User: The target is a bacterial protein containing a cyclic nucleotide-binding domain: MDLSLLKHLPAVAFAPGQVVITEGQPLAGLYFLESGEVEVLKEGELIAEVYEPGAVFGDMAFLLGTTPTATVKALTETVFRHVSDPAVFFATTPGVALHTATILARRLDSLNRYLVDIKHQFRDRSDHLGMIDEMLDALMHKHPRNIPRRPQDD

The starting design is a 92-residue minibinder: RRPRRPRKYRLPPEEQYFMDMPLRHLLASLQEIYDEARDTAPEAELLRIARVVEKLLDVSEDYGMRERFLDRVEDLRDAALAAARRQRRRAQ

What is the site like?

Advisor: It spans the target's strands and loops around Glu37 to Ala55 and a largely helical stretch from Ile103 to His143, mixing hydrophobic and charged side chains. All structures and binding outcomes here are predictions, with no measured affinities behind them. Each step is compared with the parent sequence, the best design so far.

User: What happens with arginine 7 to lysine, phenylalanine 18 to glutamate and tyrosine 63 to phenylalanine in the binder?

Advisor: These lie in the opening loop, first helix and second helix. The starting design has no reliable placement on the target, so their contacts are unknown. Computed binding stays about level, the placement remains uncertain, and the parent stays.

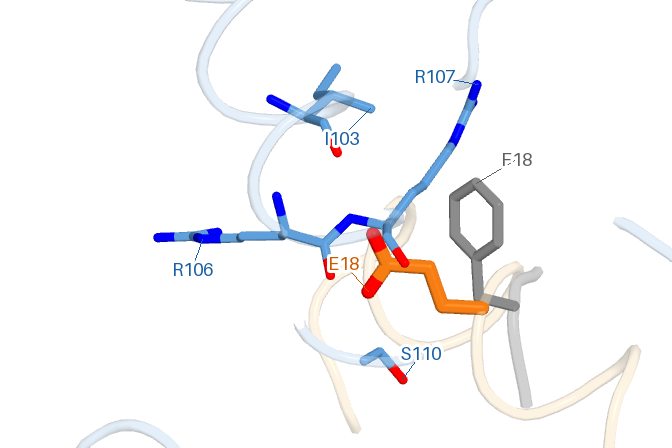
Phenylalanine 18 to glutamate, with the old side chain gray, the new one orange, and the target's Ile103, Arg106, Arg107 and Ser110 blue. Here and below, any dashes link polar atoms that lie close in one sampled model; the discussion ignores those that don't recur across predictions.

User: And leucine 30 to proline, in the first helix?

Advisor: Leu30 has no known partner. Computed binding goes down, so the replacement is dropped. No contacts can be assigned, but proline lacks a backbone NH and probably disrupts the helix.

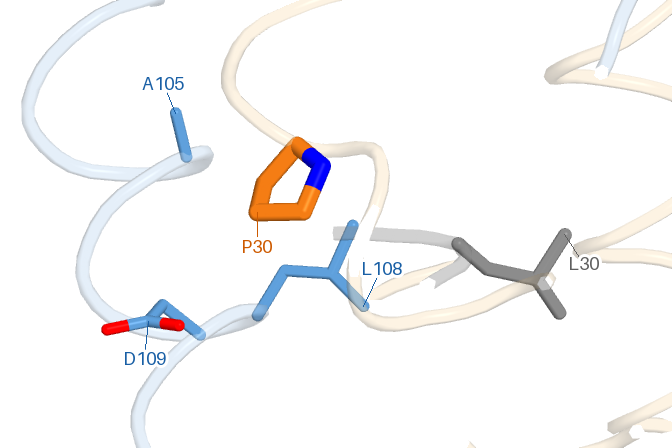
Leucine 30 to proline, with the old binder laid onto the new pose and target Ala105, Leu108 and Asp109 drawn.

User: Glutamine 16 to lysine with glutamate 45 to glutamine?

Advisor: They sit in the first and second helices, with contacts unknown. Predicted binding hardly moves. The added positive charge brings no settled pose, and neither is kept.

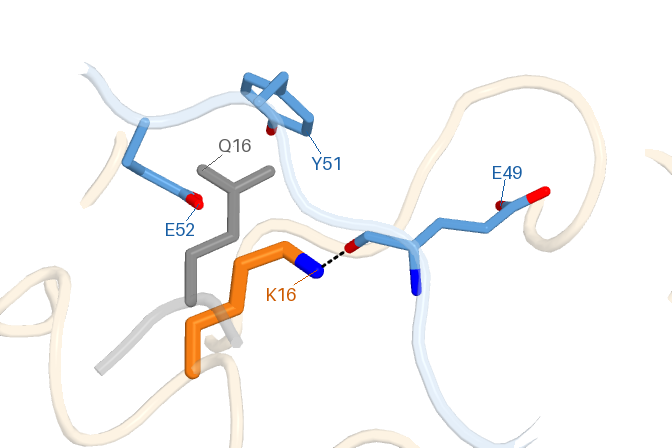
Glutamine 16 to lysine, with target Glu49, Tyr51 and Glu52.

User: What about tyrosine 9 to phenylalanine?

Advisor: This removes a hydroxyl from a loop residue with no assignable partners. Computed binding is essentially unchanged, the pose is still unresolved, and the parent stands.

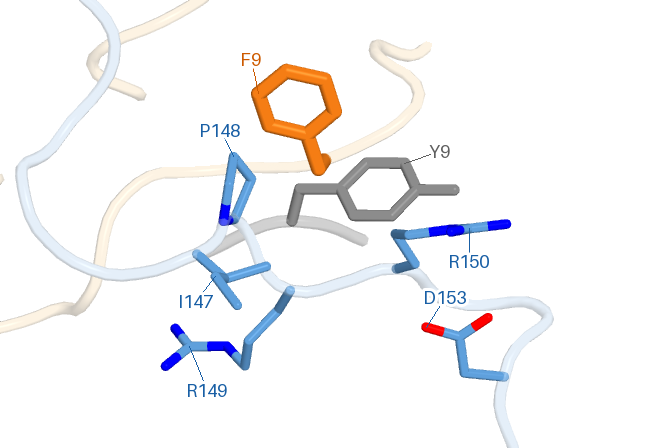
Tyrosine 9 to phenylalanine, with target Ile147, Pro148, Arg149, Arg150 and Asp153.

User: Glutamate 15 to lysine, aspartate 20 to glutamate and aspartate 62 to glutamate?

Advisor: The first two are in the first helix and the third in the second, all without known contacts. The variant is predicted to bind about as well as the parent, again without a dependable pose, and is set aside.

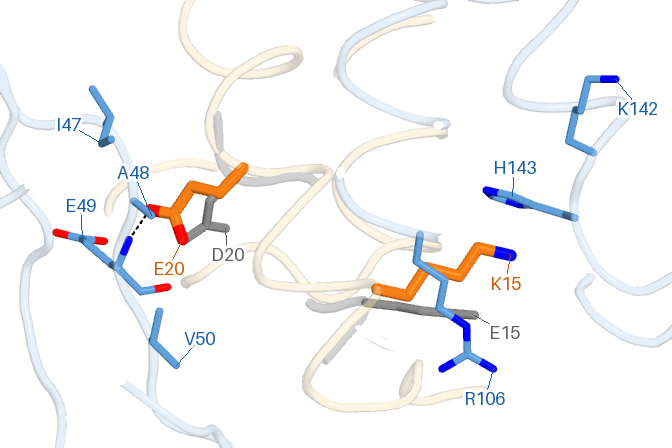
Aspartate 20 to glutamate and glutamate 15 to lysine, with target residues including Glu49, Arg106 and Lys142.

User: Proline 13 to tyrosine?

Advisor: Pro13 lies near the start of the first helix, its partners unknown. There is no real change in computed binding. The ring finds no reliable contact and is not kept.

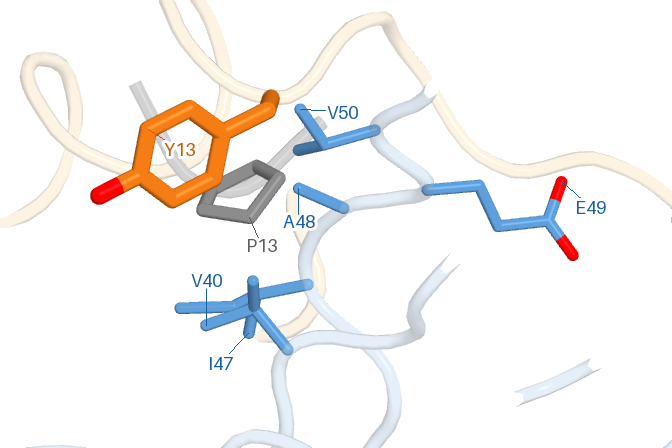
Proline 13 to tyrosine, with the old binder laid onto the new pose and target Val40 and Ile47 to Val50 drawn.

User: Tyrosine 17 to phenylalanine, proline 22 to arginine and methionine 65 to isoleucine?

Advisor: Two are in the first helix and Met65 is in the loop after the second, none with assignable contacts. Computed binding goes up, and this becomes the parent sequence, now with a credible pose. Phe17 rests on the target's Ala48 and Val50, Arg22 lies against Tyr114, and Ile65 grazes Tyr51. Phenylalanine may suit that nonpolar strand surface, and removing proline may steady the helix, but their shares cannot be separated.

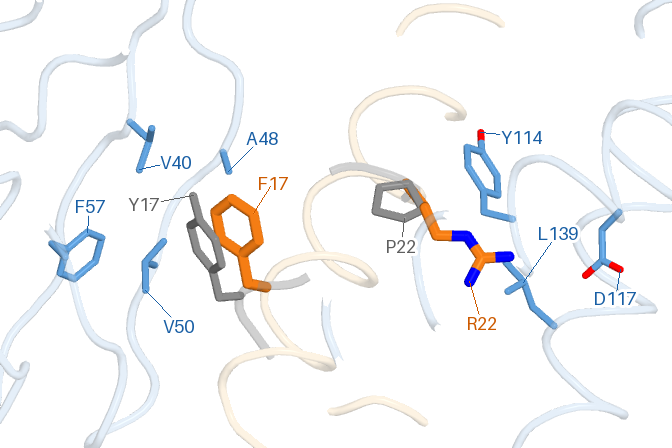
Tyrosine 17 to phenylalanine and proline 22 to arginine, with target residues including Ala48, Val50, Tyr114 and Asp117.

User: On this parent, what about tyrosine 9 to phenylalanine with arginine 77 to leucine?

Advisor: Tyr9 hydrogen-bonds to the backbone of the target's His143 and leans on His143 and Pro144. Arg77, in the third helix, has no lasting target contact. The pair is predicted to bind more tightly, and both carry forward. Phe9 now lies against the target's Lys142, while Leu77 also has no steady partner. The contacts do not explain the gain, and neither replacement is tested alone on this parent.

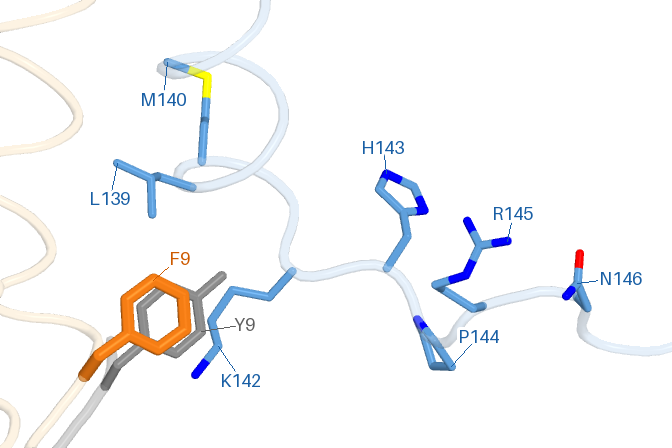
Tyrosine 9 to phenylalanine, with target residues including Lys142, His143 and Pro144.

User: Then phenylalanine 9 to leucine?

Advisor: The ring sits against the target's Lys142. With leucine, computed binding goes down, so Phe9 stays. Leu9 touches His143 instead. The binder's Asp62 gains a salt bridge to the target's Arg145, but its Arg22 nears the like-charged Arg113, its Gln16 loses Tyr51, and its Asp20 leaves Ala48. An aromatic ring may position this loop better.

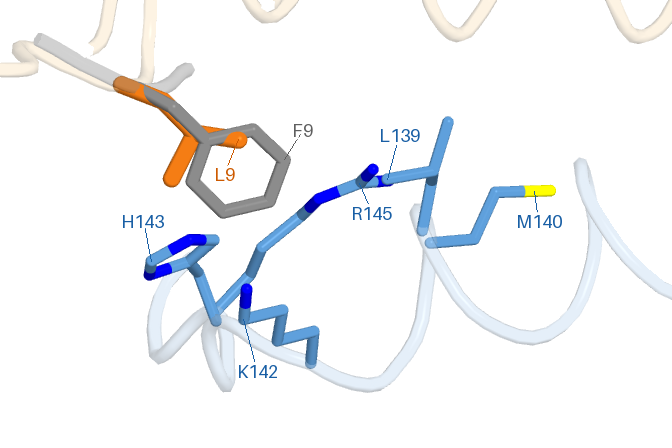
Phenylalanine 9 to leucine, with target residues including Lys142, His143 and Arg145.

User: Valine 59 to alanine, in the second helix?

Advisor: Val59 touches the target's Leu136, Leu139 and Met140. Computed binding goes up sharply, making this the parent. Ala59 touches only Met140, but other contacts appear: the binder's Phe9 meets His143, its His25 hydrogen-bonds to Gln121, and its Lys55 settles against Asp133. Alanine favors helices more than valine does, and its smaller size probably lets the two surfaces fit more closely.

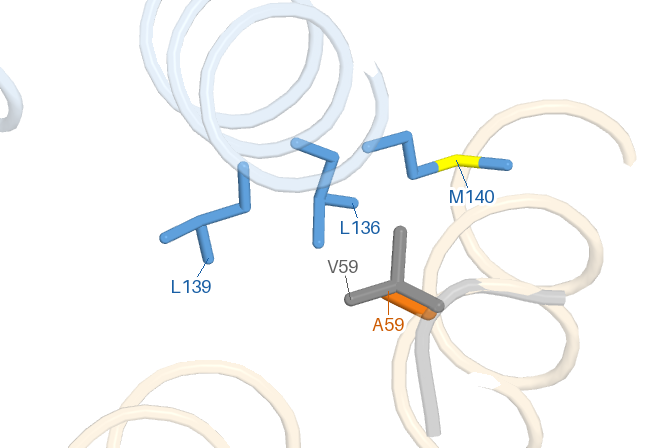
Valine 59 to alanine, with target Leu136, Leu139 and Met140.

User: Aspartate 20 to leucine?

Advisor: From the first helix, Asp20 touches the target's Ala48 and Glu49 and hydrogen-bonds to Tyr51 and the Glu49 backbone, despite sharing Glu49's charge. The variant is predicted to bind far more weakly and is discarded. The pose shifts, leaving Leu20 just brushing Glu45. The binder's Arg10 gains a salt bridge to Glu37, but its Arg7 loses one to Glu52 and its Phe9 leaves His143. Asp20's hydrogen bonds, which a leucine side chain cannot make, likely outweigh the charge repulsion.

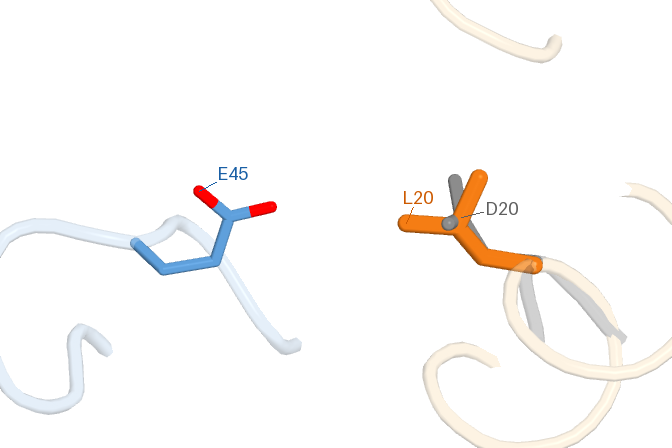
Aspartate 20 to leucine, with the old binder laid onto the new pose and target Glu45 drawn.

User: Arginine 5 to tyrosine, serine 29 to phenylalanine and aspartate 58 to tyrosine?

Advisor: Arg5, in the opening loop, has no steady partner. Ser29, in the first helix, hydrogen-bonds to the target's Gln121, and Asp58, in the second, grazes Met140. Computed binding falls steeply, and the parent stays. Phe29 presses on Gln121, His128 and Ile132, while the tyrosines only skim the target. The binder's His25 loses its hydrogen bond to Gln121, and its Asp20 loses the one to Tyr51. Bulk at 29 may disturb a polar fit, though any of the three could contribute.

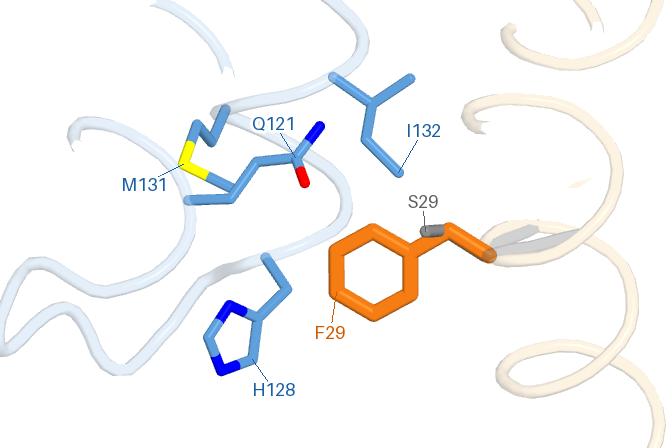
Serine 29 to phenylalanine, with target Gln121, His128, Met131 and Ile132.

User: Leucine 23 to phenylalanine, lysine 55 to glutamine and isoleucine 65 to methionine?

Advisor: Leu23 lightly touches the target's Leu136 and Leu139, and Ile65 grazes Tyr51. Lys55, in the second helix, lies on Leu136 and forms salt bridges with Asp133 and Asp137. Predicted binding is much weaker, and none is kept. No reliable pose survives. Losing the positive charge between two aspartates is a plausible cause, but it is not isolated.

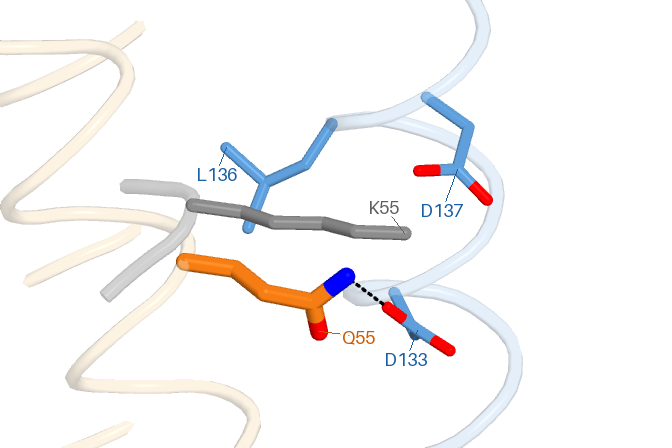
Lysine 55 to glutamine, with target Asp133, Leu136 and Asp137.

User: Three loop replacements: arginine 7 to proline, isoleucine 65 to leucine and arginine 66 to proline?

Advisor: Arg7 pairs with the target's Glu52, Ile65 grazes Tyr51, and Arg66 lies on Tyr51 while pairing with Glu37. Computed binding goes down a long way, so the parent holds. Leu65 and Pro66 still reach Tyr51, but both salt bridges vanish, as does the one from the binder's Glu15 to Arg106. Lost charge pairing and stiffened loops may both matter.

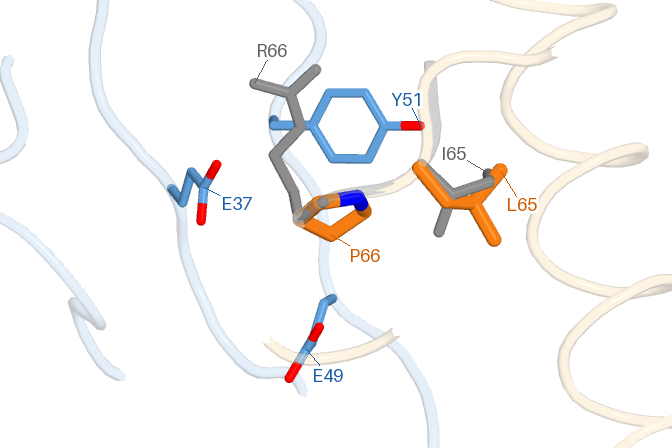
Arginine 66 to proline and isoleucine 65 to leucine, with target Glu37, Glu49 and Tyr51.

User: Glutamate 14 to arginine, leucine 30 to phenylalanine and isoleucine 33 to valine, all in the first helix?

Advisor: Glu14 touches the target's Ile103 and Arg107 and forms a salt bridge with Arg106. Leu30 rests on Ile132, and Ile33 on His128 and Leu129. This variant is predicted to bind much more weakly and is dropped. Its placement becomes uncertain. Arginine would likely be repelled by the two target arginines, and the other replacements may spoil the hydrophobic fit.

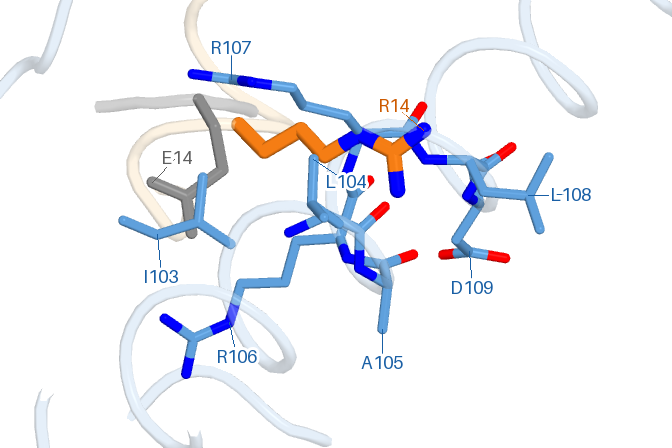
Glutamate 14 to arginine, with the variant laid onto the earlier design's pose and target Ile103 to Asp109 drawn.

User: Arginine 7 to serine, arginine 22 to lysine and arginine 66 to lysine?

Advisor: They form salt bridges with the target's Glu52, Asp117 and Glu37, respectively, and Arg22 also lies on Tyr114 and Arg66 on Tyr51. A large drop in computed binding leaves the parent in place. Lys66 keeps its salt bridge, but Ser7 has no steady partner, and Lys22 touches Tyr114 and Leu139 without pairing with Asp117. The binder's Gln16 also loses Tyr51, and its Glu15 no longer pairs with Arg106. Arginine's reach may matter at 7 and 22, though neither is tested alone.

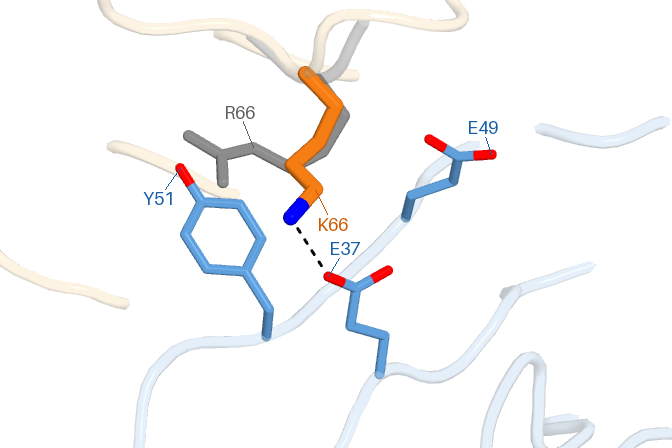
Arginine 66 to lysine, with target Glu37, Glu49 and Tyr51.

User: Leucine 26 to alanine, leucine 30 to tryptophan and isoleucine 33 to phenylalanine?

Advisor: Along the first helix, Leu26 covers the target's Ile132, Met135 and Leu136, Leu30 touches Ile132, and Ile33 meets His128 and Leu129. Computed binding goes down heavily, and all three are dropped. The pose is no longer dependable. Alanine may leave a gap while the rings crowd the same hydrophobic patch.

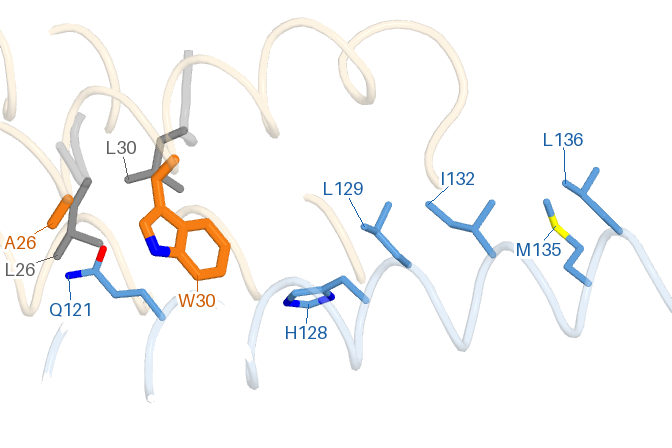
Leucine 26 to alanine and leucine 30 to tryptophan, with target residues including Leu129, Ile132, Met135 and Leu136.

User: Glutamate 14 to methionine, valine 52 to isoleucine and tyrosine 63 to leucine?

Advisor: Glu14 pairs with the target's Arg106. In the second helix, Val52 sits on Leu129, Ile132 and Asp133, and Tyr63 rests on Leu139 and hydrogen-bonds to its backbone. Predicted binding is far weaker, so the parent remains. No trustworthy pose emerges. Removing both a salt bridge and a hydrogen bond could explain it, as could crowding at 52.

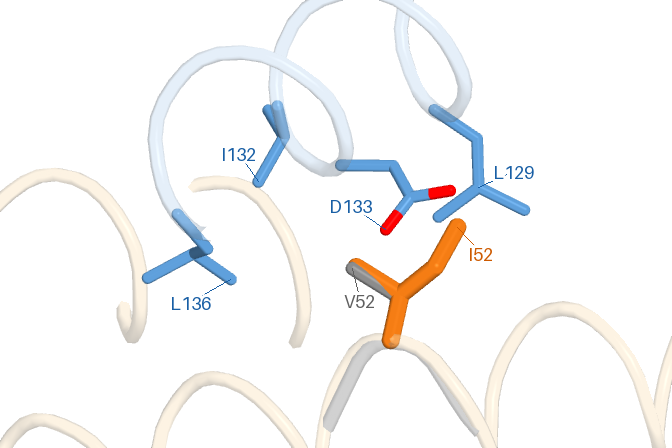
Valine 52 to isoleucine, with the variant laid onto the earlier design's pose and target Leu129, Ile132, Asp133 and Leu136 drawn.

User: Which design is best overall?

Advisor: The one completed by valine 59 to alanine: RRPRRPRKFRLPPEEQFFMDMRLRHLLASLQEIYDEARDTAPEAELLRIARVVEKLLDASEDYGIRERFLDRVEDLLDAALAAARRQRRRAQ

It also carries Phe9, Phe17, Arg22, Ile65 and Leu77. It has a well-defined modelled interface and is predicted to bind far more tightly than the start.

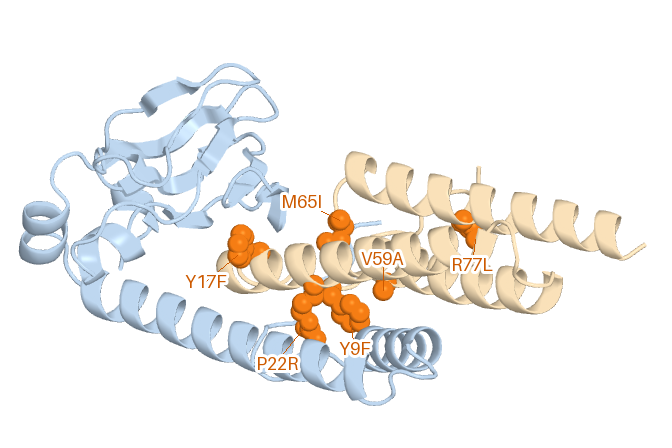
The whole final complex, with the target pale blue, the binder pale orange, and side chains differing from the start as orange spheres.

User: So what does this target want from a binder?

Advisor: The predictions favor closely fitted hydrophobic side chains bordered by matched polar ones. The binder's Phe17 covers the target's strands at Val40, Ile47, Ala48 and Val50, and its Phe18 meets the helix at Arg107 to Leu111. Medium aliphatic residues at binder positions 26, 30, 33, 52 and 56 cover the target's patch around Leu129, Ile132 and Leu136.

Single replacements give the clearest preferences: small alanine over valine at 59, hydrogen-bonding aspartate over leucine at 20, and phenylalanine over leucine at 9.

Grouped replacements suggest, less firmly, keeping an acid at 14 for the target's Arg106, lysine at 55 for Asp133 and Asp137, and positive charges at 7, 22 and 66 for Glu52, Asp117 and Glu37. They also favor the hydrogen bonds of the binder's Ser29 and Tyr63. The predictions argue against proline in the middle of the first helix, bulky rings at 29, 30 and 33, and stripping away paired charges.